# Mutating a minibinder against NADPH:quinone reductase

Target, NADPH:quinone reductase from Actinomycetes: MRAITVTRREDGNETRIGHLPDPSPAAGQIRIRMVGAAVNAADLRIIDDPGQGPLGLGLDVAGIVDLAAPDVGDLVVGTPVAALTFPFAAHAVAGTAAEYVIVPAADAAPVPEGIDLLDAATVPLNSLTADQLLAHLGPPRGRSLLVTGAAGGLGGYAVALAALAGWKVTGLARASDAAFLTRAGAAETITSLADAADFDAVLDAALLGAAAMRTVRHHGHYEGVVPGLEPQPERGITVMSGVVAPDGRRLRDLLALTANGTLEARRAGTTSLENAAPAFQSLRDGGQRGRWVLTP

Starting binder: KKVRKLSFAERIAVYLFPSPELKELLKRALPDVMKNEWKKALFKGDPEELIKALRKMGVSEEDIKEIIAEITGEPKEYVEELEKEVKG

A model of the two together, with the target as the first chain:
Amino acid sequence: MRAITVTRREDGNETRIGHLPDPSPAAGQIRIRMVGAAVNAADLRIIDDPGQGPLGLGLDVAGIVDLAAPDVGDLVVGTPVAALTFPFAAHAVAGTAAEYVIVPAADAAPVPEGIDLLDAATVPLNSLTADQLLAHLGPPRGRSLLVTGAAGGLGGYAVALAALAGWKVTGLARASDAAFLTRAGAAETITSLADAADFDAVLDAALLGAAAMRTVRHHGHYEGVVPGLEPQPERGITVMSGVVAPDGRRLRDLLALTANGTLEARRAGTTSLENAAPAFQSLRDGGQRGRWVLTP
Amino acid sequence: KKVRKLSFAERIAVYLFPSPELKELLKRALPDVMKNEWKKALFKGDPEELIKALRKMGVSEEDIKEIIAEITGEPKEYVEELEKEVKG
């Protein structure tokens, strides 16, 4: 199969498309014939720090189940699926940027009718991240939430999921993003933190740190998106963060919310595995709304 | 250095998918209330910073050695030497 890997080099890390043996699923695993693999900021961090290498790229996938281990009963061959997976945790030499992808069946969810698989490929990492970080806040109970970077890939899902759950959501974004935030269910869009104060919680998708924490009330909650980059706790504020875990059961619910329009999957475009470099460069440059999706 | 830093992929793997051995070490060495603090230090991927953080949490030098050796795959004697060199 064709697959993208990264190898550490003295003159800079190298990404390559190469040929690997077609993988077979072990116990509890499925093989997905890839239709789309969305690129992520985490892929750039893996390119920049691959370790001993070579290491497979890609964490998000949508495609068709073409093989399943005998002990897998709920995801049959021919099922359209999406998954967030970490190939290095399964000791796989290839990631989702490959013709075939091995995932634990528990990480995968069926894609409902009404979602294009290329759009479904953009959902797993960011929607599960938003969902899991919001869960740290506890039940909304009509509390106020500020989401920084609210029009970004993570922030957009956070606004929609928080609004659905019953948070009074304010999104920090540009004025040009206000229509998107209103569709997502934000009660307010703000363009500056200058007058922002006394929120019950903040989800800091923009990594504003201390500036975001200053908007939170005494004994409120700060939710960070990168462990170790949180500001120092102050005023009795609870400070939490996390790394997204794969969760096929929860991803099923998030894909259903995408199918009914509650979550908006945004795709910037598609490119082949052989022409992946522009997609990674677009992600480094920033400013693009929606995700690039790699295709076979 | 004899005790390597973790790559980004390895930091994710240990954070989300700790080995059964690491899980037992952490249960023995840390109360659940400290879980966020050690996870933040772990995600930095730096054995020296993790040694400092675990000491601050009151973890014994023996448990620190076992945790770092399990996470990095380095020999325990290398971790013991690093423990002696790290201050704070």

All structures and binding outcomes here are computed predictions, not measurements.

## Round 1

What happens on mutating the starting binder's tyrosine 15 to glutamate and lysine 40 to glutamate?

Result: Predicted affinity falls sharply. Tyr15 packs against the target's Pro227 and Val243, whereas Glu15 finds no stable partner. Glu40 puts a negative charge beside the target's Glu230, where lysine had packed. Lost packing and repulsion could both contribute.

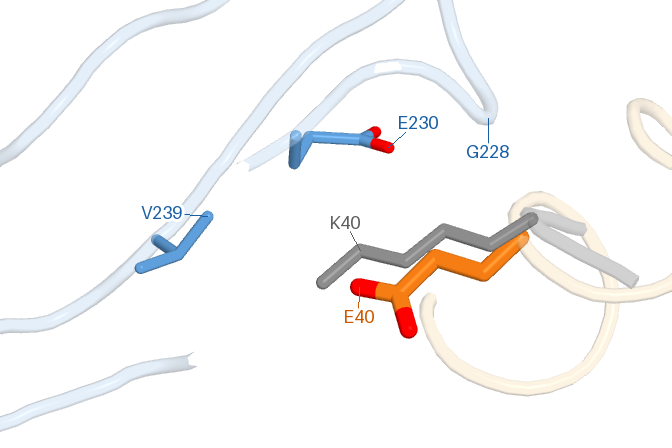
Lysine 40 to glutamate near target Gly228, Glu230 and Val239, with the old side chain gray, the new orange and target residues blue. Dashes in these pictures mark polar contacts in a single prediction; a bond that most other predictions lack is treated as absent in the text.

## Round 2

How does the binder fare with phenylalanine 8 to tyrosine and lysine 40 to phenylalanine?

Result: The pair is predicted to be neutral. Tyr8 keeps phenylalanine's contacts with target Arg45, Ile46 and Asp49 but loses Ala42. Phe40 reaches beyond Glu230 to the target's Val239 and Met240, while binder Tyr15 and Leu16 each lose a contact. The parent stays.

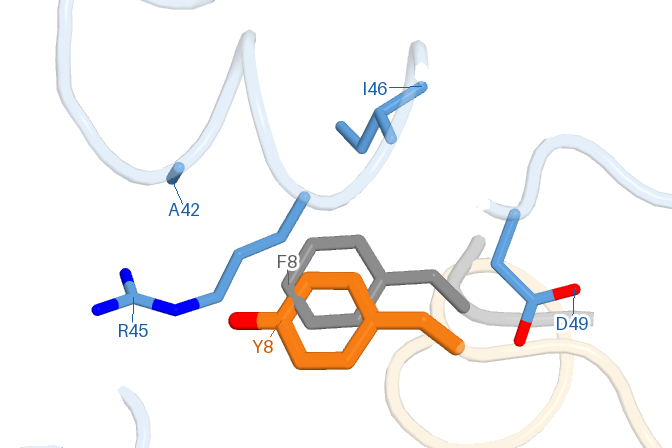
Phenylalanine 8 to tyrosine beside target Ala42, Arg45, Ile46 and Asp49.

## Round 3

What about phenylalanine 8 to tyrosine alone?

Result: The modelled interaction gets stronger, making this the parent. Tyr8 again loses Ala42 and keeps its hydrogen bond to the target's Asp49 backbone. Binder Arg11 gains a salt bridge to Asp49, and Asn36 and Lys39 gain hydrogen bonds to the target backbone. A hydroxyl may suit this partly charged patch, and Phe40 apparently offset the benefit in round 2.

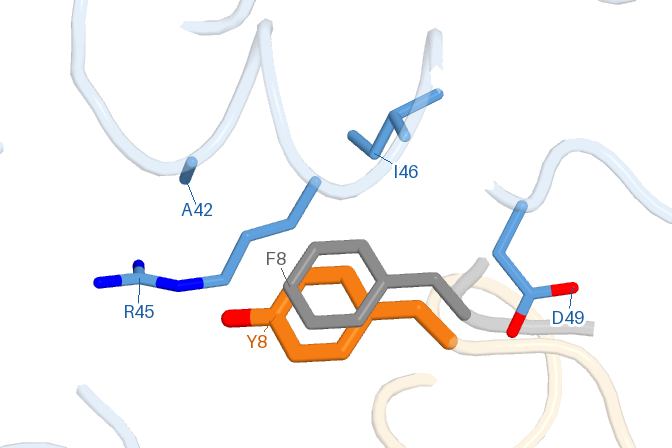
Phenylalanine 8 to tyrosine with target Ala42, Arg45, Ile46 and Asp49.

## Round 4

What follows from leucine 6 to alanine and lysine 39 to tyrosine?

Result: The predicted effect is strongly negative. Binder position 6 only grazes target Asp49 either way. Tyr39 gives up lysine's packing on target Pro227 and its hydrogen bond to the Ser241 backbone, making it the likelier cause, though neither mutation is tested alone.

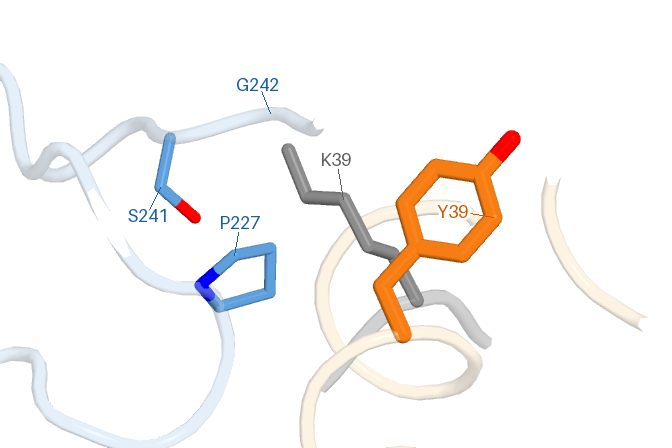
Lysine 39 to tyrosine near target Pro227, Ser241 and Gly242.

## Round 5

How do lysine 39 to leucine and glycine 88 to serine compare with the parent?

Result: Predicted affinity rises, and both mutations carry forward. Leu39 packs on target Pro227 and Gly242, giving up the Ser241 hydrogen bond, and binder Arg11 loses its salt bridge. Nonpolar packing may suit this loop, but Ser88, the binder's last residue, could also contribute despite making no lasting contact.

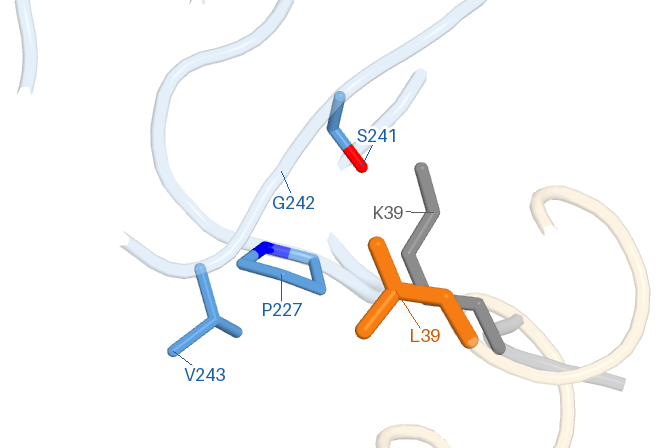
Lysine 39 to leucine among target Pro227, Ser241, Gly242 and Val243.

## Round 6

What do alanine 9 to arginine and leucine 39 to alanine do?

Result: The modelled interaction gets much weaker. Arg9 loses alanine's contact with target Phe88, Ala39 loses Pro227 and Gly242, and the binder shifts position. Arginine may be too bulky for its site, and alanine too short.

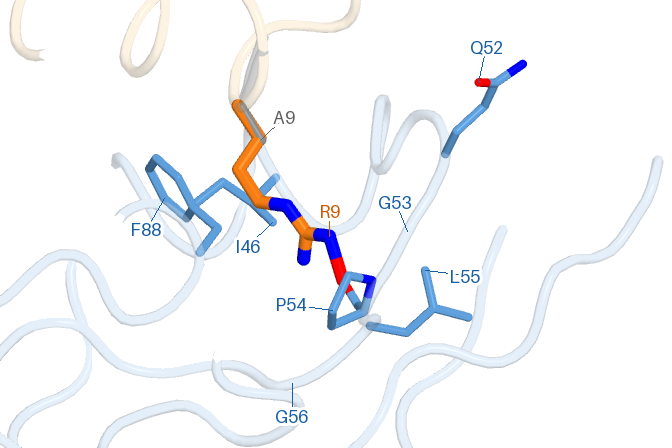
Alanine 9 to arginine near target Ile46, Gln52, Leu55 and Phe88.

## Round 7

What is the effect of tyrosine 15 to phenylalanine with leucine 39 to histidine?

Result: The combination is predicted to be highly deleterious. Phe15 still packs on target Val243, but His39 holds neither of leucine's partners. Binder Asn36 also loses target Met240, and Lys40 its hydrogen bond to the Val239 backbone. This points toward histidine without clearing phenylalanine.

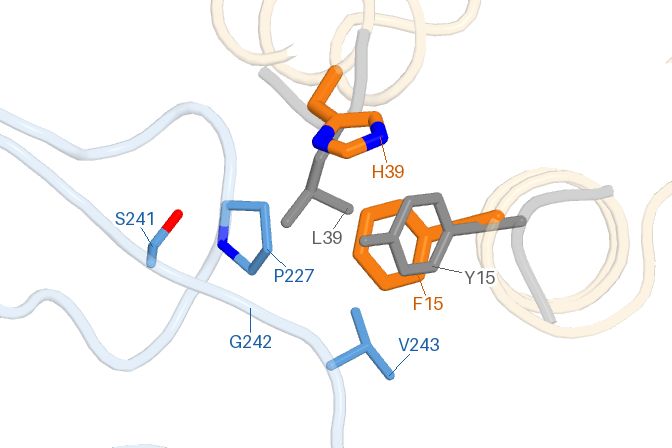
Leucine 39 to histidine and tyrosine 15 to phenylalanine, with target Pro227, Ser241, Gly242 and Val243.

## Round 8

How does tyrosine 15 to leucine fare?

Result: Predicted affinity falls steeply. Leucine touches target Val243 just as tyrosine does, and binder Arg11 regains its salt bridge, so the contacts do not explain the drop. Tyrosine's size or hydroxyl may matter.

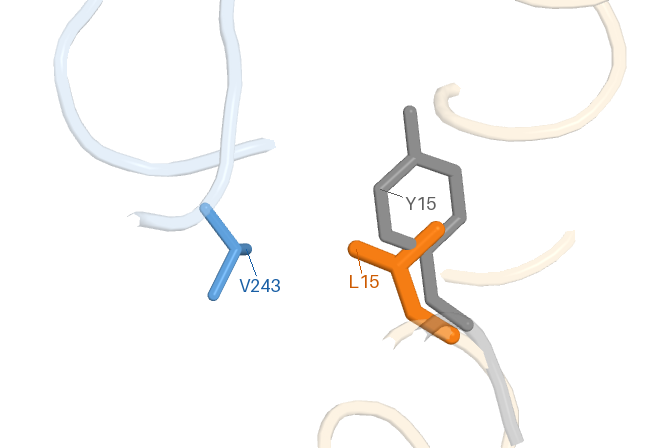
Tyrosine 15 to leucine beside target Val243.

## Round 9

What happens with leucine 16 to methionine?

Result: This is predicted to be severely damaging. Met16 keeps target Val243 and Ala245 but loses Phe86. Branched leucine probably fills this hydrophobic site better than a slender, flexible chain.

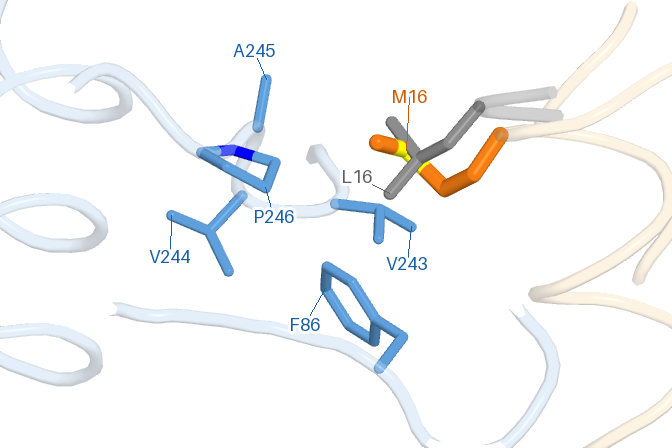
Leucine 16 to methionine among target Phe86, Val243, Val244, Ala245 and Pro246.

## Round 10

What comes of alanine 13 to leucine and leucine 39 to tyrosine?

Result: The predicted effect is negative. Ala13 only brushes target Ala89, while Leu13 packs on both Phe88 and Ala89. Tyr39, however, loses Pro227 and Gly242, and binder Asn36 and Lys40 lose contacts as in round 7. These losses plausibly outweigh the added packing.

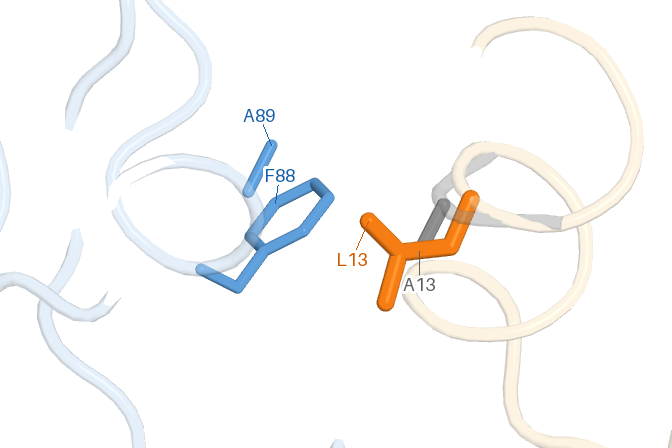
Alanine 13 to leucine beside target Phe88 and Ala89.

## Round 11

How about alanine 13 to glutamine and lysine 40 to arginine?

Result: Together they are predicted to be tolerated, without gain, so the parent stays. Gln13 picks up target Phe88. Arg40 keeps the Val239 backbone hydrogen bond but no longer packs on Glu230. The changes may be minor or may cancel.

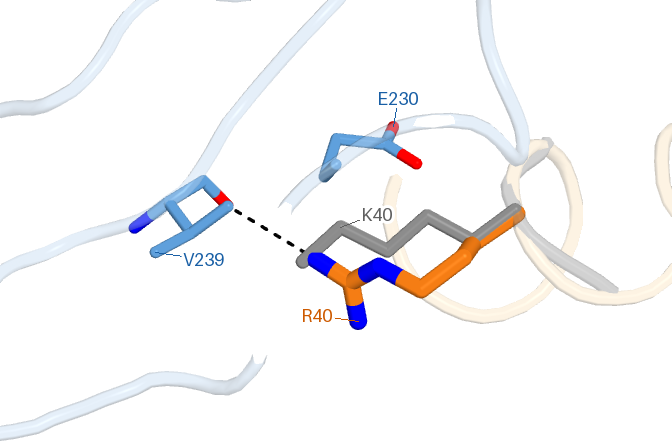
Lysine 40 to arginine near target Glu230 and Val239.

## Round 12

What does phenylalanine 43 to leucine do?

Result: The modelled interaction gets far weaker. Phe43 spans target Pro227 and Val243, while leucine reaches only Pro227. New contacts from binder Tyr8 and Leu39 do not compensate, suggesting that the broad ring matters.

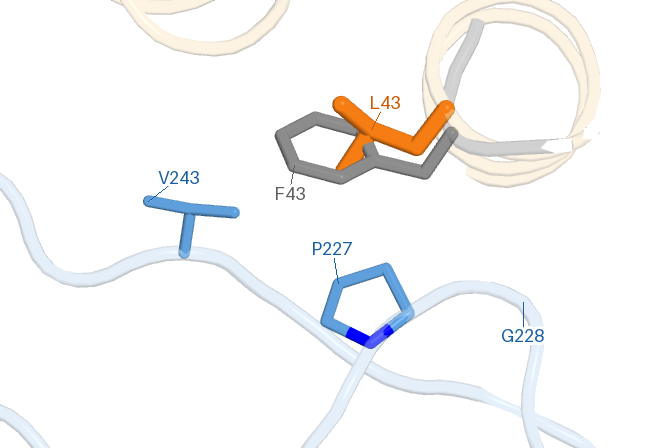
Phenylalanine 43 to leucine near target Pro227, Gly228 and Val243.

## Round 13

And phenylalanine 43 to tyrosine?

Result: Predicted affinity falls, though less than with leucine. Tyr43 keeps target Pro227 but exchanges Val243 for Val226, while binder Asn36 and Lys40 lose their Met240 and Val239 contacts. The ring probably preserves some packing, with the hydroxyl disturbing the fit.

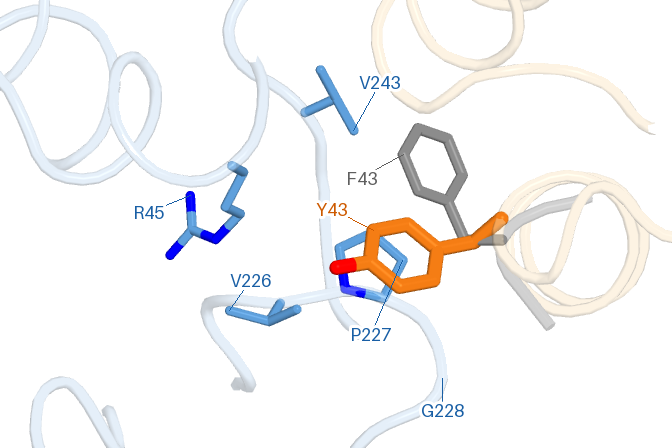
Phenylalanine 43 to tyrosine among target Arg45, Val226, Pro227, Gly228 and Val243.

## Round 14

What follows from lysine 40 to glutamine and glycine 45 to tyrosine?

Result: The pair is predicted to be beneficial and becomes the parent. Like lysine, Gln40 packs on target Glu230 and hydrogen-bonds to the Val239 backbone. Binder loop position 45 has no persistent target contact before or after. The contacts neither explain the gain nor show which mutation supplies it.

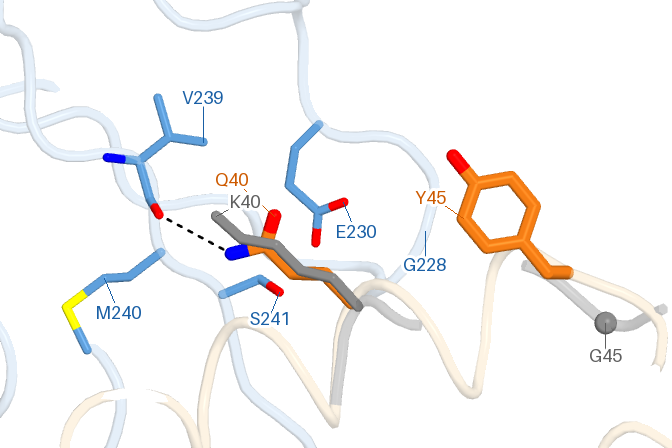
Lysine 40 to glutamine and glycine 45 to tyrosine, with target Gly228, Glu230, Val239, Met240 and Ser241.

## Round 15

How does arginine 4 to lysine fare?

Result: The predicted effect is negligible, and the parent is kept. Both side chains are positive, and neither engages the target steadily from this binder loop.

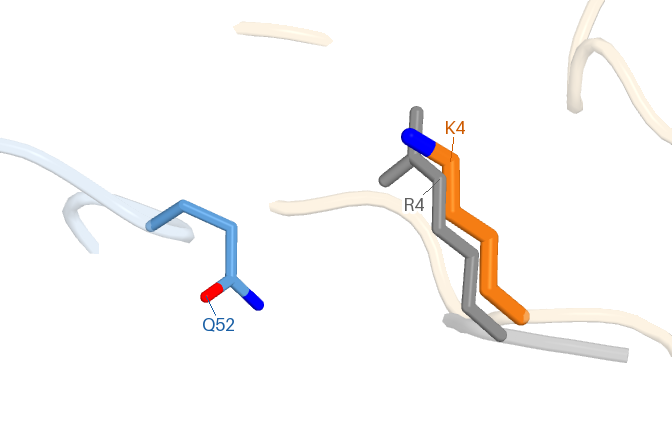
Arginine 4 to lysine with target Gln52.

## Round 16

What happens with serine 7 to aspartate?

Result: Predicted affinity falls sharply, and the binder can no longer be placed reliably. Ser7 rests against target Asp49, so repulsion between two carboxylates is a plausible cause, although the new contacts are unknown.

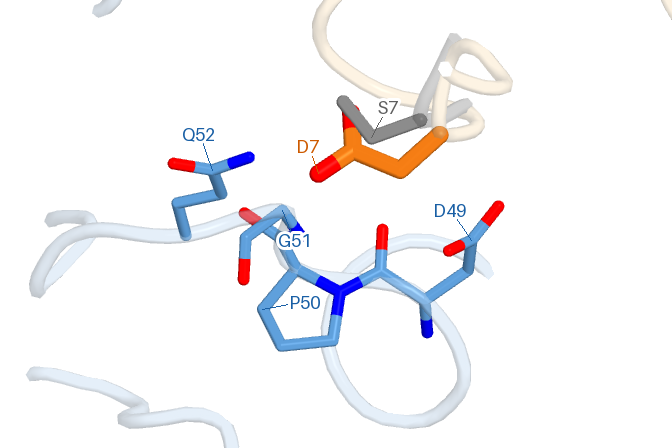
Serine 7 to aspartate, overlaid on the parent's pose, near target Asp49, Pro50, Gly51 and Gln52.

## What this target wants

The best design, from round 14, carries Tyr8, Leu39, Gln40, Tyr45 and Ser88. Its modelled interface is confident, and its predicted binding is much stronger than the starting binder's.

Final binder: KKVRKLSYAERIAVYLFPSPELKELLKRALPDVMKNEWLQALFKYDPEELIKALRKMGVSEEDIKEIIAEITGEPKEYVEELEKEVKS

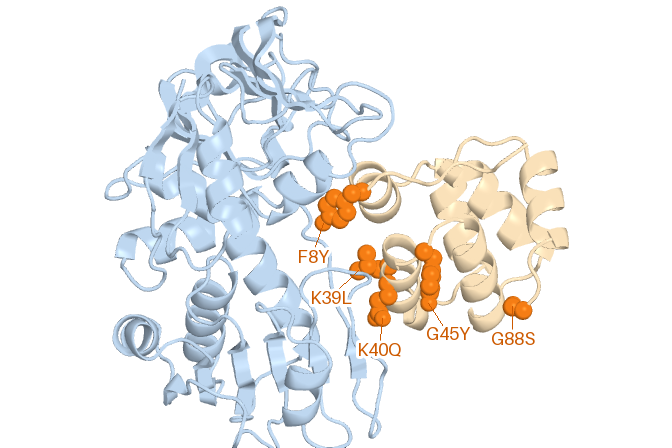
The final complex, with the target pale blue, the binder pale orange and side chains that differ from the start as orange spheres.

Along the binder's first helix, the predictions favor tyrosine at 8 against target Arg45 and Ile46, tyrosine at 15 on Val243, and leucine at 16 between Phe86 and Val243. Binder Ala9, Ile12 and the adjoining Phe17 complete the nonpolar cover over target Phe86 and Phe88.

On the third helix, they favor phenylalanine at 43 against target Pro227. Leucine at 39 and glutamine at 40 also appear favored, though each arrived with another mutation. Binder Asn36 and Gln40 supply hydrogen bonds to the target backbone.

The predictions argue against acidic residues at 7 and probably 40, which face target carboxylates, and against the tested replacements for Tyr15, Leu16 and Phe43. Alanine or rings at 39 and arginine at 9 look unfavorable, but were tested only in pairs. Extra contacts alone are a poor guide: binder Arg11's salt bridge appears in designs with both higher and lower predicted affinity.